Tuning a helical minibinder against a Rhizobium DUF4376 protein

The target is a DUF4376 domain-containing protein from Rhizobium, possibly one domain of it: MSFARIINAETRQPALIGMVAEVIEWDPEGRYPPDWIWVECPPDTRQFAEYDGTAFVNPPTPDTPPVIDPSTPFFPTLTRKQLRNGLLSIGVTSADVEAQIGTIADALEREAALIDWQDTQAYQRTNPLVNQIGVAMGLPEEQIDALWMWAAGQS

The starting design is a three-helix minibinder of 88 residues: SREERRRIEAMFELAVEDFEIHLDYYERRLREAGIDEEEIREMREDAERRLRRIVRRFREYLPFIDEAKARRILARIQRILKRMRELL

Structure prediction before any mutation:
Amino acid sequence: MSFARIINAETRQPALIGMVAEVIEWDPEGRYPPDWIWVECPPDTRQFAEYDGTAFVNPPTPDTPPVIDPSTPFFPTLTRKQLRNGLLSIGVTSADVEAQIGTIADALEREAALIDWQDTQAYQRTNPLVNQIGVAMGLPEEQIDALWMWAAGQS
Amino acid sequence: SREERRRIEAMFELAVEDFEIHLDYYERRLREAGIDEEEIREMREDAERRLRRIVRRFREYLPFIDEAKARRILARIQRILKRMRELL
């Protein structure tokens, strides 16, 4: 069973009033701000469908989203400083990361990870240590992506 | 097109605005008596879902967003990330 949130007058995007902000597949009661309007909807209802009080009209199917060229960096390589500042911006210190590395049971593996963390000067988003830190710290991949893009804009 | 860019930008501004409003609601609920562990888990799951949606869409459409607006959107997403860790 699907529910659509109808954009109402309490938005800074008045051109979107009357459209679907999002669709969920669970009962919204008690989960969301009480002034948000939810209407049961067909399961194929999409974001930005128009709602006239009885029916939903989906927007035109958009053009295929651009395929991001793997050779063009969408996530630029970060300097060591940029990565550490990115993690710090969400409350993850270098000490926190090193504590997680310290939990690796194999002594040679633990030392290799510490060297990798301390001495790597340029981090690609695909660096396995970055994803390992994310898992250990409970950071969803999307949260790391956001912090990466933010850190790339810092000195 | 220019109209398509404006629509994409409005979509992101709405998504960030909605998430900020929803986090304000979570903060108020957490201060109120009578919220249990299941409700907290549901709030955390919803927040993580919203974050995943915002970041996924931002990655898909970043080339179509004005650079100055993209930087402002990223800054708001960063503040949201910090709030999530502090609240949930």
């Amino acid at each position: 069973m699907s529910f659509a949130r109808i954009i109402n007058a309490e938005t800074r995007q008045p051109a979107l009033i009357g459209m679907v902000a999002e669709v969920i597949e669970w009962d919204p009661e008690g989960r969301y701000p009480p002034d948000w309007i939810w209407v049961e909807c067909p399961p194929d209802t999409r974001q930005f469908a128009e709602y006239d009080g009885t029916a939903f009209v989906n927007p035109p199917t958009p053009d295929t989203p651009p395929v991001i060229d793997p050779s063009t960096p969408f996530f630029p390589t970060l300097t060591r400083k940029q990565l550490r500042n990115g993690l710090l911006s969400i409350g993850v210190t270098s000490a926190d990361v090193e504590a997680q590395i310290g939990t690796i049971a194999d002594a040679l593996e633990r030392e290799a990870a510490l060297i990798d963390w301390q001495d790597t000067q340029a981090y690609q988003r695909t660096n396995p240590l970055v994803n390992q830190i994310g898992v250990a710290m409970g950071l969803p991949e999307e949260q790391i992506d956001a912090l990466w893009m933010w850190a790339a804009g810092q000195s | 097109s220019r109209e398509e860019r404006r629509r994409i930008e409005a979509m992101f501004e709405l998504a960030v605005e909605d998430f900020e409003i929803h986090l304000d609601y979570y903060e108020r609920r957490l201060r109120e008596a009578g919220i249990d562990e299941e409700e907290i888990r549901e709030m955390r799951e919803d927040a993580e879902r919203r974050l995943r949606r915002i970041v996924r869409r931002f990655r898909e459409y970043l080339p179509f967003i004005d650079e100055a607006k993209a930087r402002r959107i990223l800054a708001r997403i960063q503040r949201i990330l910090k709030r999530m860790r502090e609240l949930l």

The site has two parts. Toward the target's N-terminus, strands and loops present nonpolar side chains (Ile7, Phe48), an aromatic and proline-rich stretch from Trp26 to Trp36, and charges such as Arg5, Glu22 and Arg31. Binder helices 1 and 2 cover this face. Helices 2 and 3 reach a mostly helical patch made of target Ile90 and the run from Pro140 to Trp150.

All structures and binding outcomes here are computed, not measured. Each mutant is built on the best design so far, the incumbent, and compared with it.

1. Three binder mutations come together: glutamate 17 to threonine, aspartate 18 to glutamate and arginine 50 to histidine. Predicted affinity decreases sharply. In the starting design, Glu17 hydrogen-bonds to target Thr11 and the Arg12 backbone, while Asp18 and Arg50 form salt bridges with target Arg5 and Glu22. The mutant cannot be placed reliably on the target, so its contacts are unknown and no single mutation can be blamed.

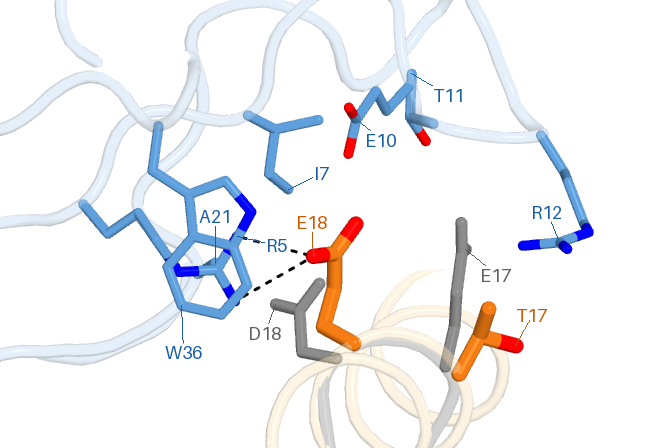
Binder aspartate 18 to glutamate and glutamate 17 to threonine near target Arg5, Thr11, Arg12 and Trp36, with old side chains gray, new ones orange and target residues blue. Here and below, any dashes link polar atoms that lie close in one sampled model; the text counts only contacts that most of the models share.

2. Changing phenylalanine 64 to tyrosine, in helix 2, leaves predicted binding about the same. Either ring rests against target Pro66, and the added hydroxyl finds no evident partner. The starting design remains the incumbent.

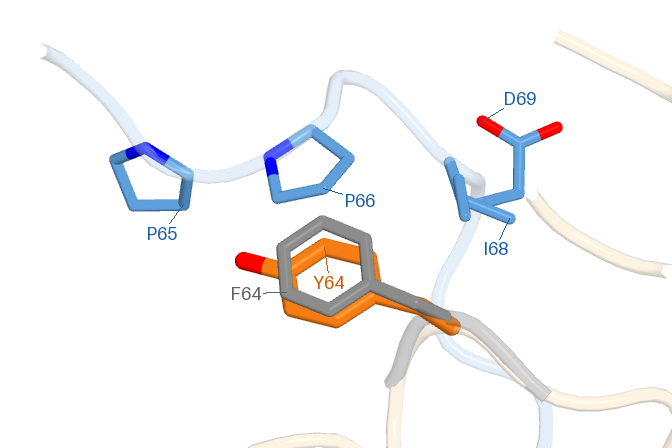
Binder phenylalanine 64 to tyrosine, with target Pro65, Pro66 and Ile68.

3. With arginine 49 to lysine, also in helix 2, the design is predicted to bind worse. Arg49 lies against target Trp26, whereas lysine keeps no consistent contact, and binder His22 also loses touch with target Trp36. The charge is unchanged, so arginine's advantage probably lies in its flat guanidinium group and longer reach toward the aromatic ring.

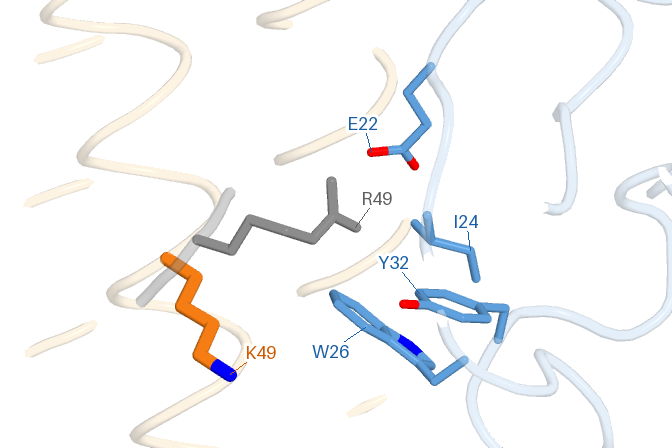
Binder arginine 49 to lysine, with target Glu22, Ile24, Trp26 and Tyr32.

4. Tyrosine 25 to leucine, in helix 1, brings a large predicted loss. The tyrosine lies along target Arg31, Tyr32, Pro33 and Pro34 and hydrogen-bonds to the Gly30 backbone. Leucine has neither the ring nor the hydroxyl, which may explain the loss, though the modelled complex is too uncertain to show where it sits.

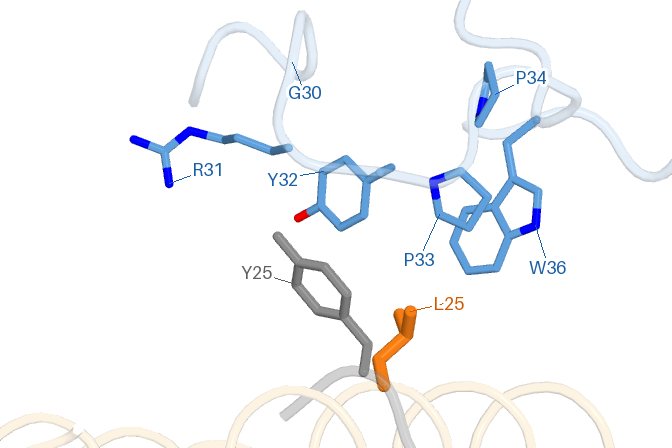
Binder tyrosine 25 to leucine, beside the target loop from Gly30 to Pro34.

5. Predicted binding is weaker after arginine 50 to glutamate. This helix 2 arginine pairs with target Glu22 and touches Trp36. Reversing the charge puts two carboxylates close together, a likely source of repulsion. Elsewhere, binder Glu17 trades its hydrogen bonds for a salt bridge with target Arg12, and binder Phe58 leaves target Met149.

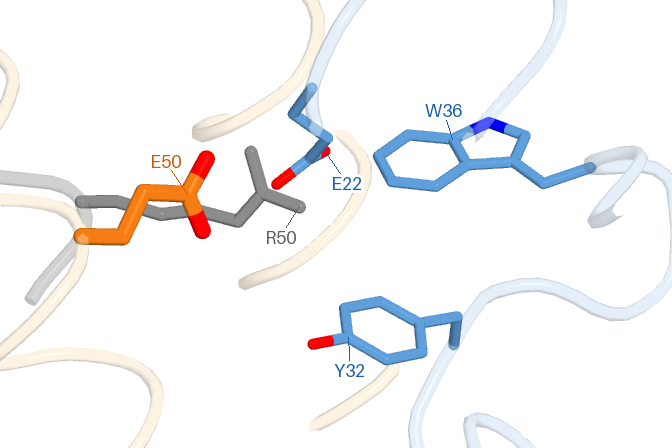
Binder arginine 50 to glutamate, with target Glu22, Tyr32 and Trp36.

6. Next is tyrosine 25 to methionine, and predicted affinity decreases steeply. As with leucine, no dependable pose emerges. Neither a branched nor a flexible nonpolar side chain replaces the tyrosine, which suggests that the target's Gly30 to Pro34 loop favors a flat ring, a hydroxyl or both.

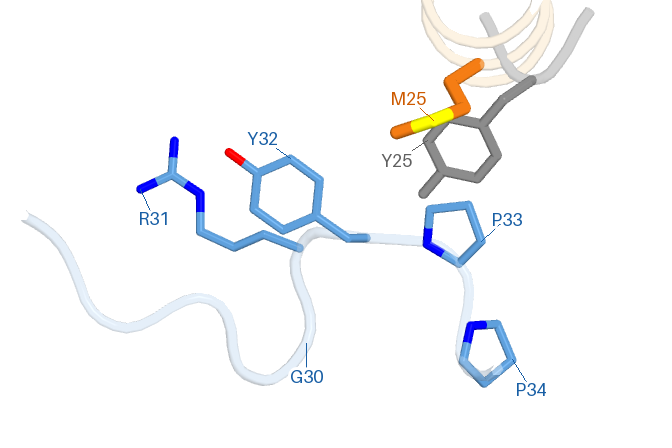
Binder tyrosine 25 to methionine, with target Gly30, Arg31, Tyr32, Pro33 and Pro34.

7. This mutant combines isoleucine 21 to glutamate, glutamate 42 to aspartate and leucine 81 to tryptophan, one in each helix. It is predicted to bind better. Ile21 only leaned on target Trp36, while Glu21 also hydrogen-bonds to it and touches Pro33, despite the like charge of nearby Asp35. Asp42 forms a salt bridge with target Arg31, which Glu42 scarcely reached, as binder Asp46 switches from that arginine to target Trp26. Trp81 keeps leucine's contact with target Gln143 and spreads onto Ile90 and Pro140. This comparison cannot divide the credit, and all three mutations carry forward in the new incumbent.

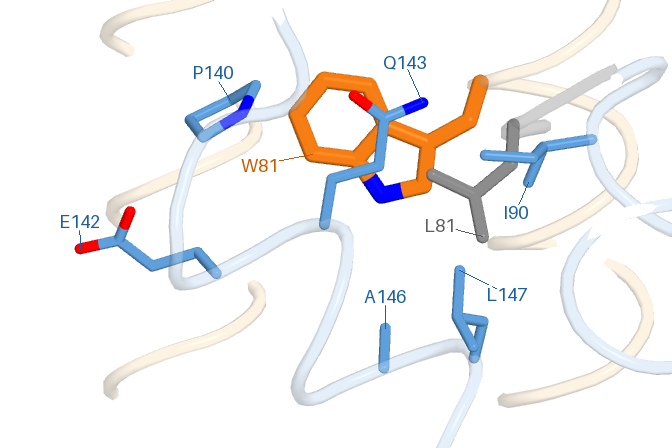
Binder leucine 81 to tryptophan, with target Ile90, Pro140, Glu142 and Gln143.

8. In helix 1, glutamate 17 to arginine, aspartate 18 to serine and glutamate 21 to alanine together give a predicted loss. Position 17 moves from target Arg12 to Trp36. Ser18 hydrogen-bonds to target Glu22 but gives up the salt bridge with Arg5. Ala21 still touches target Trp36, without the hydrogen bond or the Pro33 contact. Removing three acids near two target arginines is plausibly costly, but their separate effects are unknown.

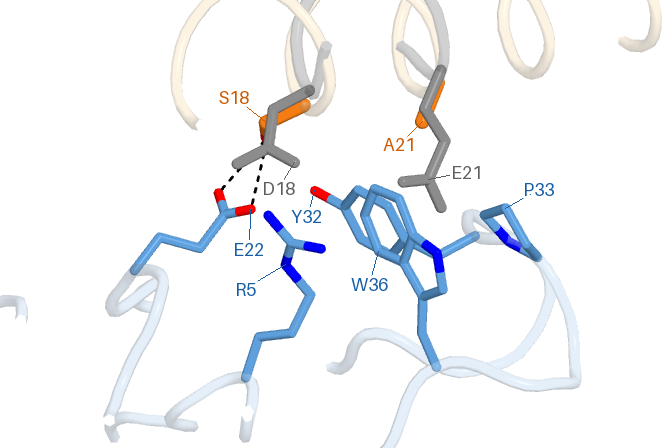
Binder glutamate 21 to alanine and aspartate 18 to serine near target Arg5, Glu22, Pro33 and Trp36, with the old binder laid onto the new pose.

9. Arginine 57 to glutamate, in helix 2, makes predicted binding weaker. Arg57 hydrogen-bonds to target Gln47, whereas glutamate merely touches it and forms a salt bridge with target Arg46. That looks like a fair trade, so local contacts do not explain the result. Losses elsewhere may contribute, including the salt bridge from binder Arg53 to target Glu25.

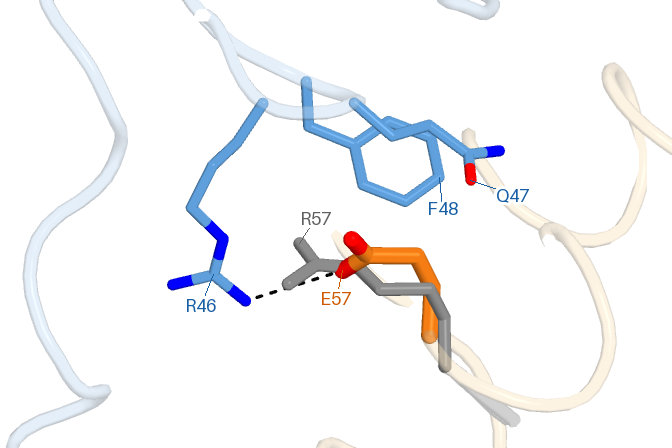
Binder arginine 57 to glutamate, with target Arg46, Gln47 and Phe48.

10. With glutamate 4 to arginine, tyrosine 26 to phenylalanine and arginine 57 to leucine, predicted affinity is essentially unchanged. Binder positions 4 and 26 go from marginal contact to nothing lasting. Leu57 stays against target Gln47 without a hydrogen bond, so that bond seems dispensable, unless the other mutations compensate. None of the three is kept.

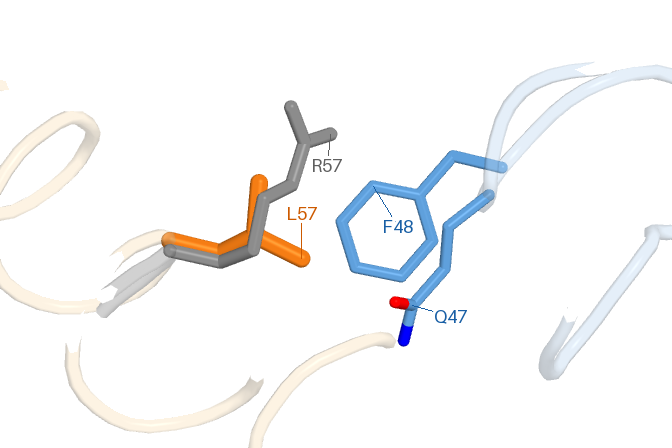
Binder arginine 57 to leucine, with target Gln47 and Phe48.

11. Taking tryptophan 81 back to leucine produces a large predicted loss. The smaller side chain holds target Gln143 but no longer reaches Ile90 or Pro140, and binder Arg52 loses its salt bridge with target Glu142. This single reversion isolates one mutation from mutant 7 and shows that the incumbent's predicted affinity depends heavily on Trp81, probably because its broad ring covers more of this patch. The tryptophan stays.

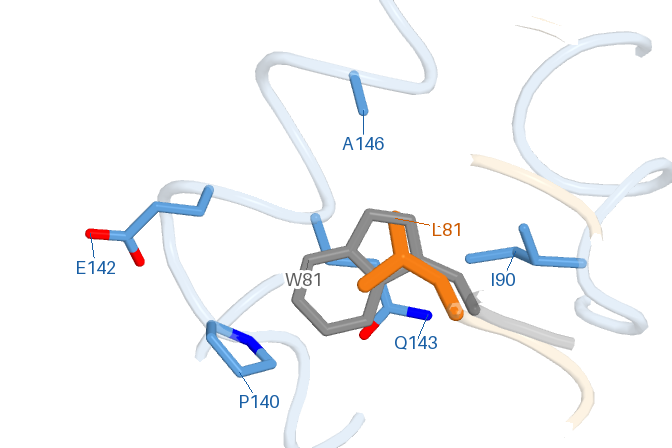
Binder tryptophan 81 to leucine, with target Ile90, Pro140, Gln143 and Ala146.

12. Glutamate 48 to aspartate, in helix 2, gives no clear predicted gain or loss. The shorter side chain only grazes target Pro140, and binder Trp81 exchanges that proline for target Glu142. Close contact with Pro140 therefore seems optional for both residues. The incumbent keeps Glu48.

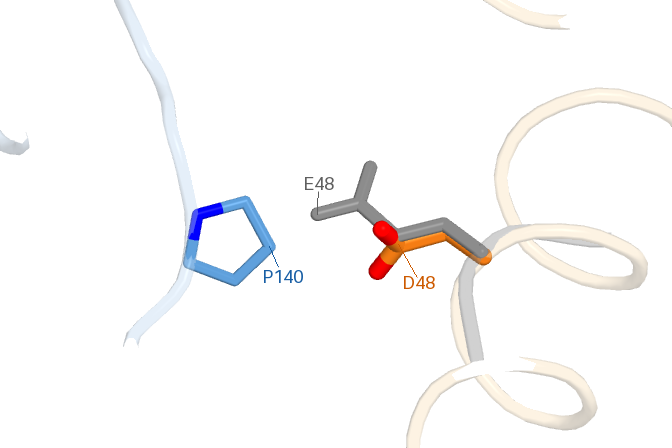
Binder glutamate 48 to aspartate, beside target Pro140.

13. Helix 2 receives valine 55 to alanine, arginine 59 to leucine and glutamate 60 to proline, and the mutant is predicted to bind far worse. Ala55 loses valine's contacts with target Glu142 and Ala146. Leu59 gives up arginine's salt bridge with target Asp145 and its contacts with Ile68 and Phe75. Position 60 is peripheral either way, but proline can distort a helix. The binder shifts on the target, and any of the three mutations could be responsible.

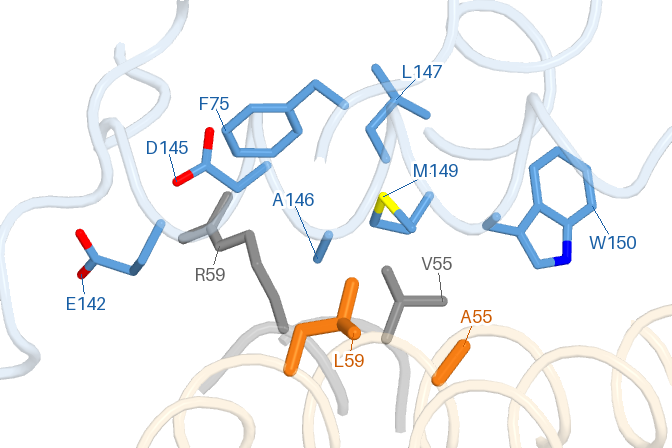
Binder arginine 59 to leucine and valine 55 to alanine, with target Phe75, Glu142, Asp145 and Ala146.

14. After methionine 11 to phenylalanine, in helix 1, predicted affinity increases. Methionine touches target Ile7, Leu16, Ala21, Gln47 and Phe48, while phenylalanine keeps only Ala21, Gln47 and Phe48. Meanwhile, binder Arg7 settles against target Leu16 and hydrogen-bonds to the Ala15 backbone. A rigid ring beside Phe48 may fit better than a flexible chain with more neighbors, and the new Arg7 contacts may help. This mutant becomes the incumbent.

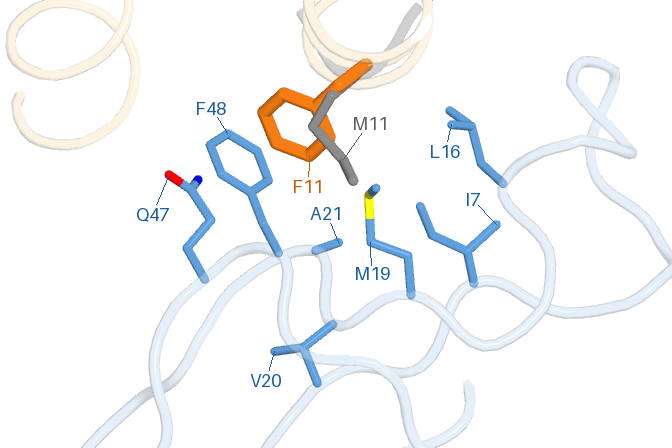
Binder methionine 11 to phenylalanine, with target Ile7, Leu16, Ala21, Gln47 and Phe48.

15. Alanine 10 to proline, one position earlier, is predicted to bind worse. The contact moves from target Leu16 to Gln13, and farther off, binder Asp46 and Arg50 lose their hold on target Trp26. Proline cannot donate a backbone hydrogen bond, so it may disturb helix 1 and the seating of the whole binder. Ala10 stays.

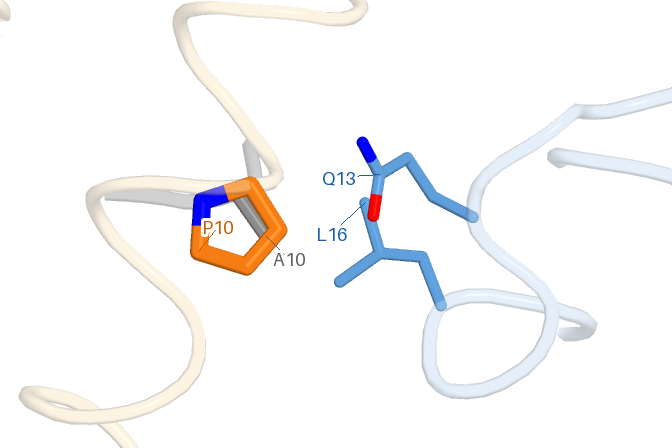
Binder alanine 10 to proline, with target Gln13 and Leu16.

The best design overall is mutant 14, which carries methionine 11 to phenylalanine, isoleucine 21 to glutamate, glutamate 42 to aspartate and leucine 81 to tryptophan. Its interface is modelled with confidence, and its predicted binding is far stronger than the starting design's.

Final sequence: SREERRRIEAFFELAVEDFEEHLDYYERRLREAGIDEEEIRDMREDAERRLRRIVRRFREYLPFIDEAKARRILARIQRIWKRMRELL

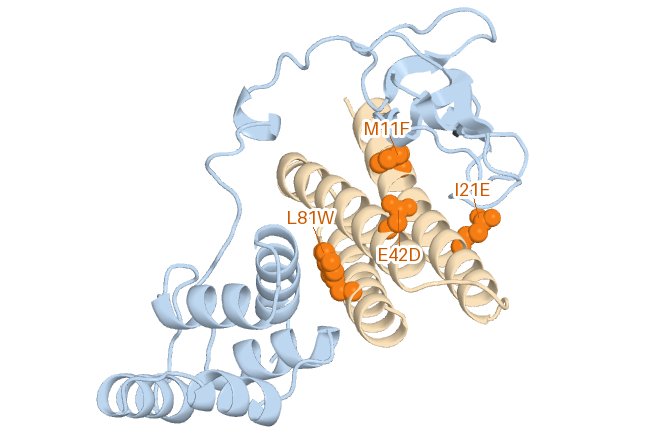
The whole final complex, with the target pale blue, the binder pale orange and side chains that differ from the start as orange spheres.

The predictions favor aromatic side chains at three binder positions: phenylalanine at 11 beside target Phe48, tyrosine at 25 along the Gly30 to Pro34 loop, and tryptophan at 81 against Ile90 and Gln143. They also favor arginine at 49 on target Trp26 and at 50 opposite Glu22.

Other features have support only from mutations made in groups: binder Asp18 facing target Arg5, Glu21 on Trp36, Asp42 paired with Arg31, Val55 against Ala146 and Arg59 paired with Asp145. Binder positions 48 and 64 tolerate the conservative swaps tried. The predictions argue against aliphatic replacements at 25 or 81, lysine at 49, glutamate at 50 or 57, and proline in the contacting helices, most clearly at position 10.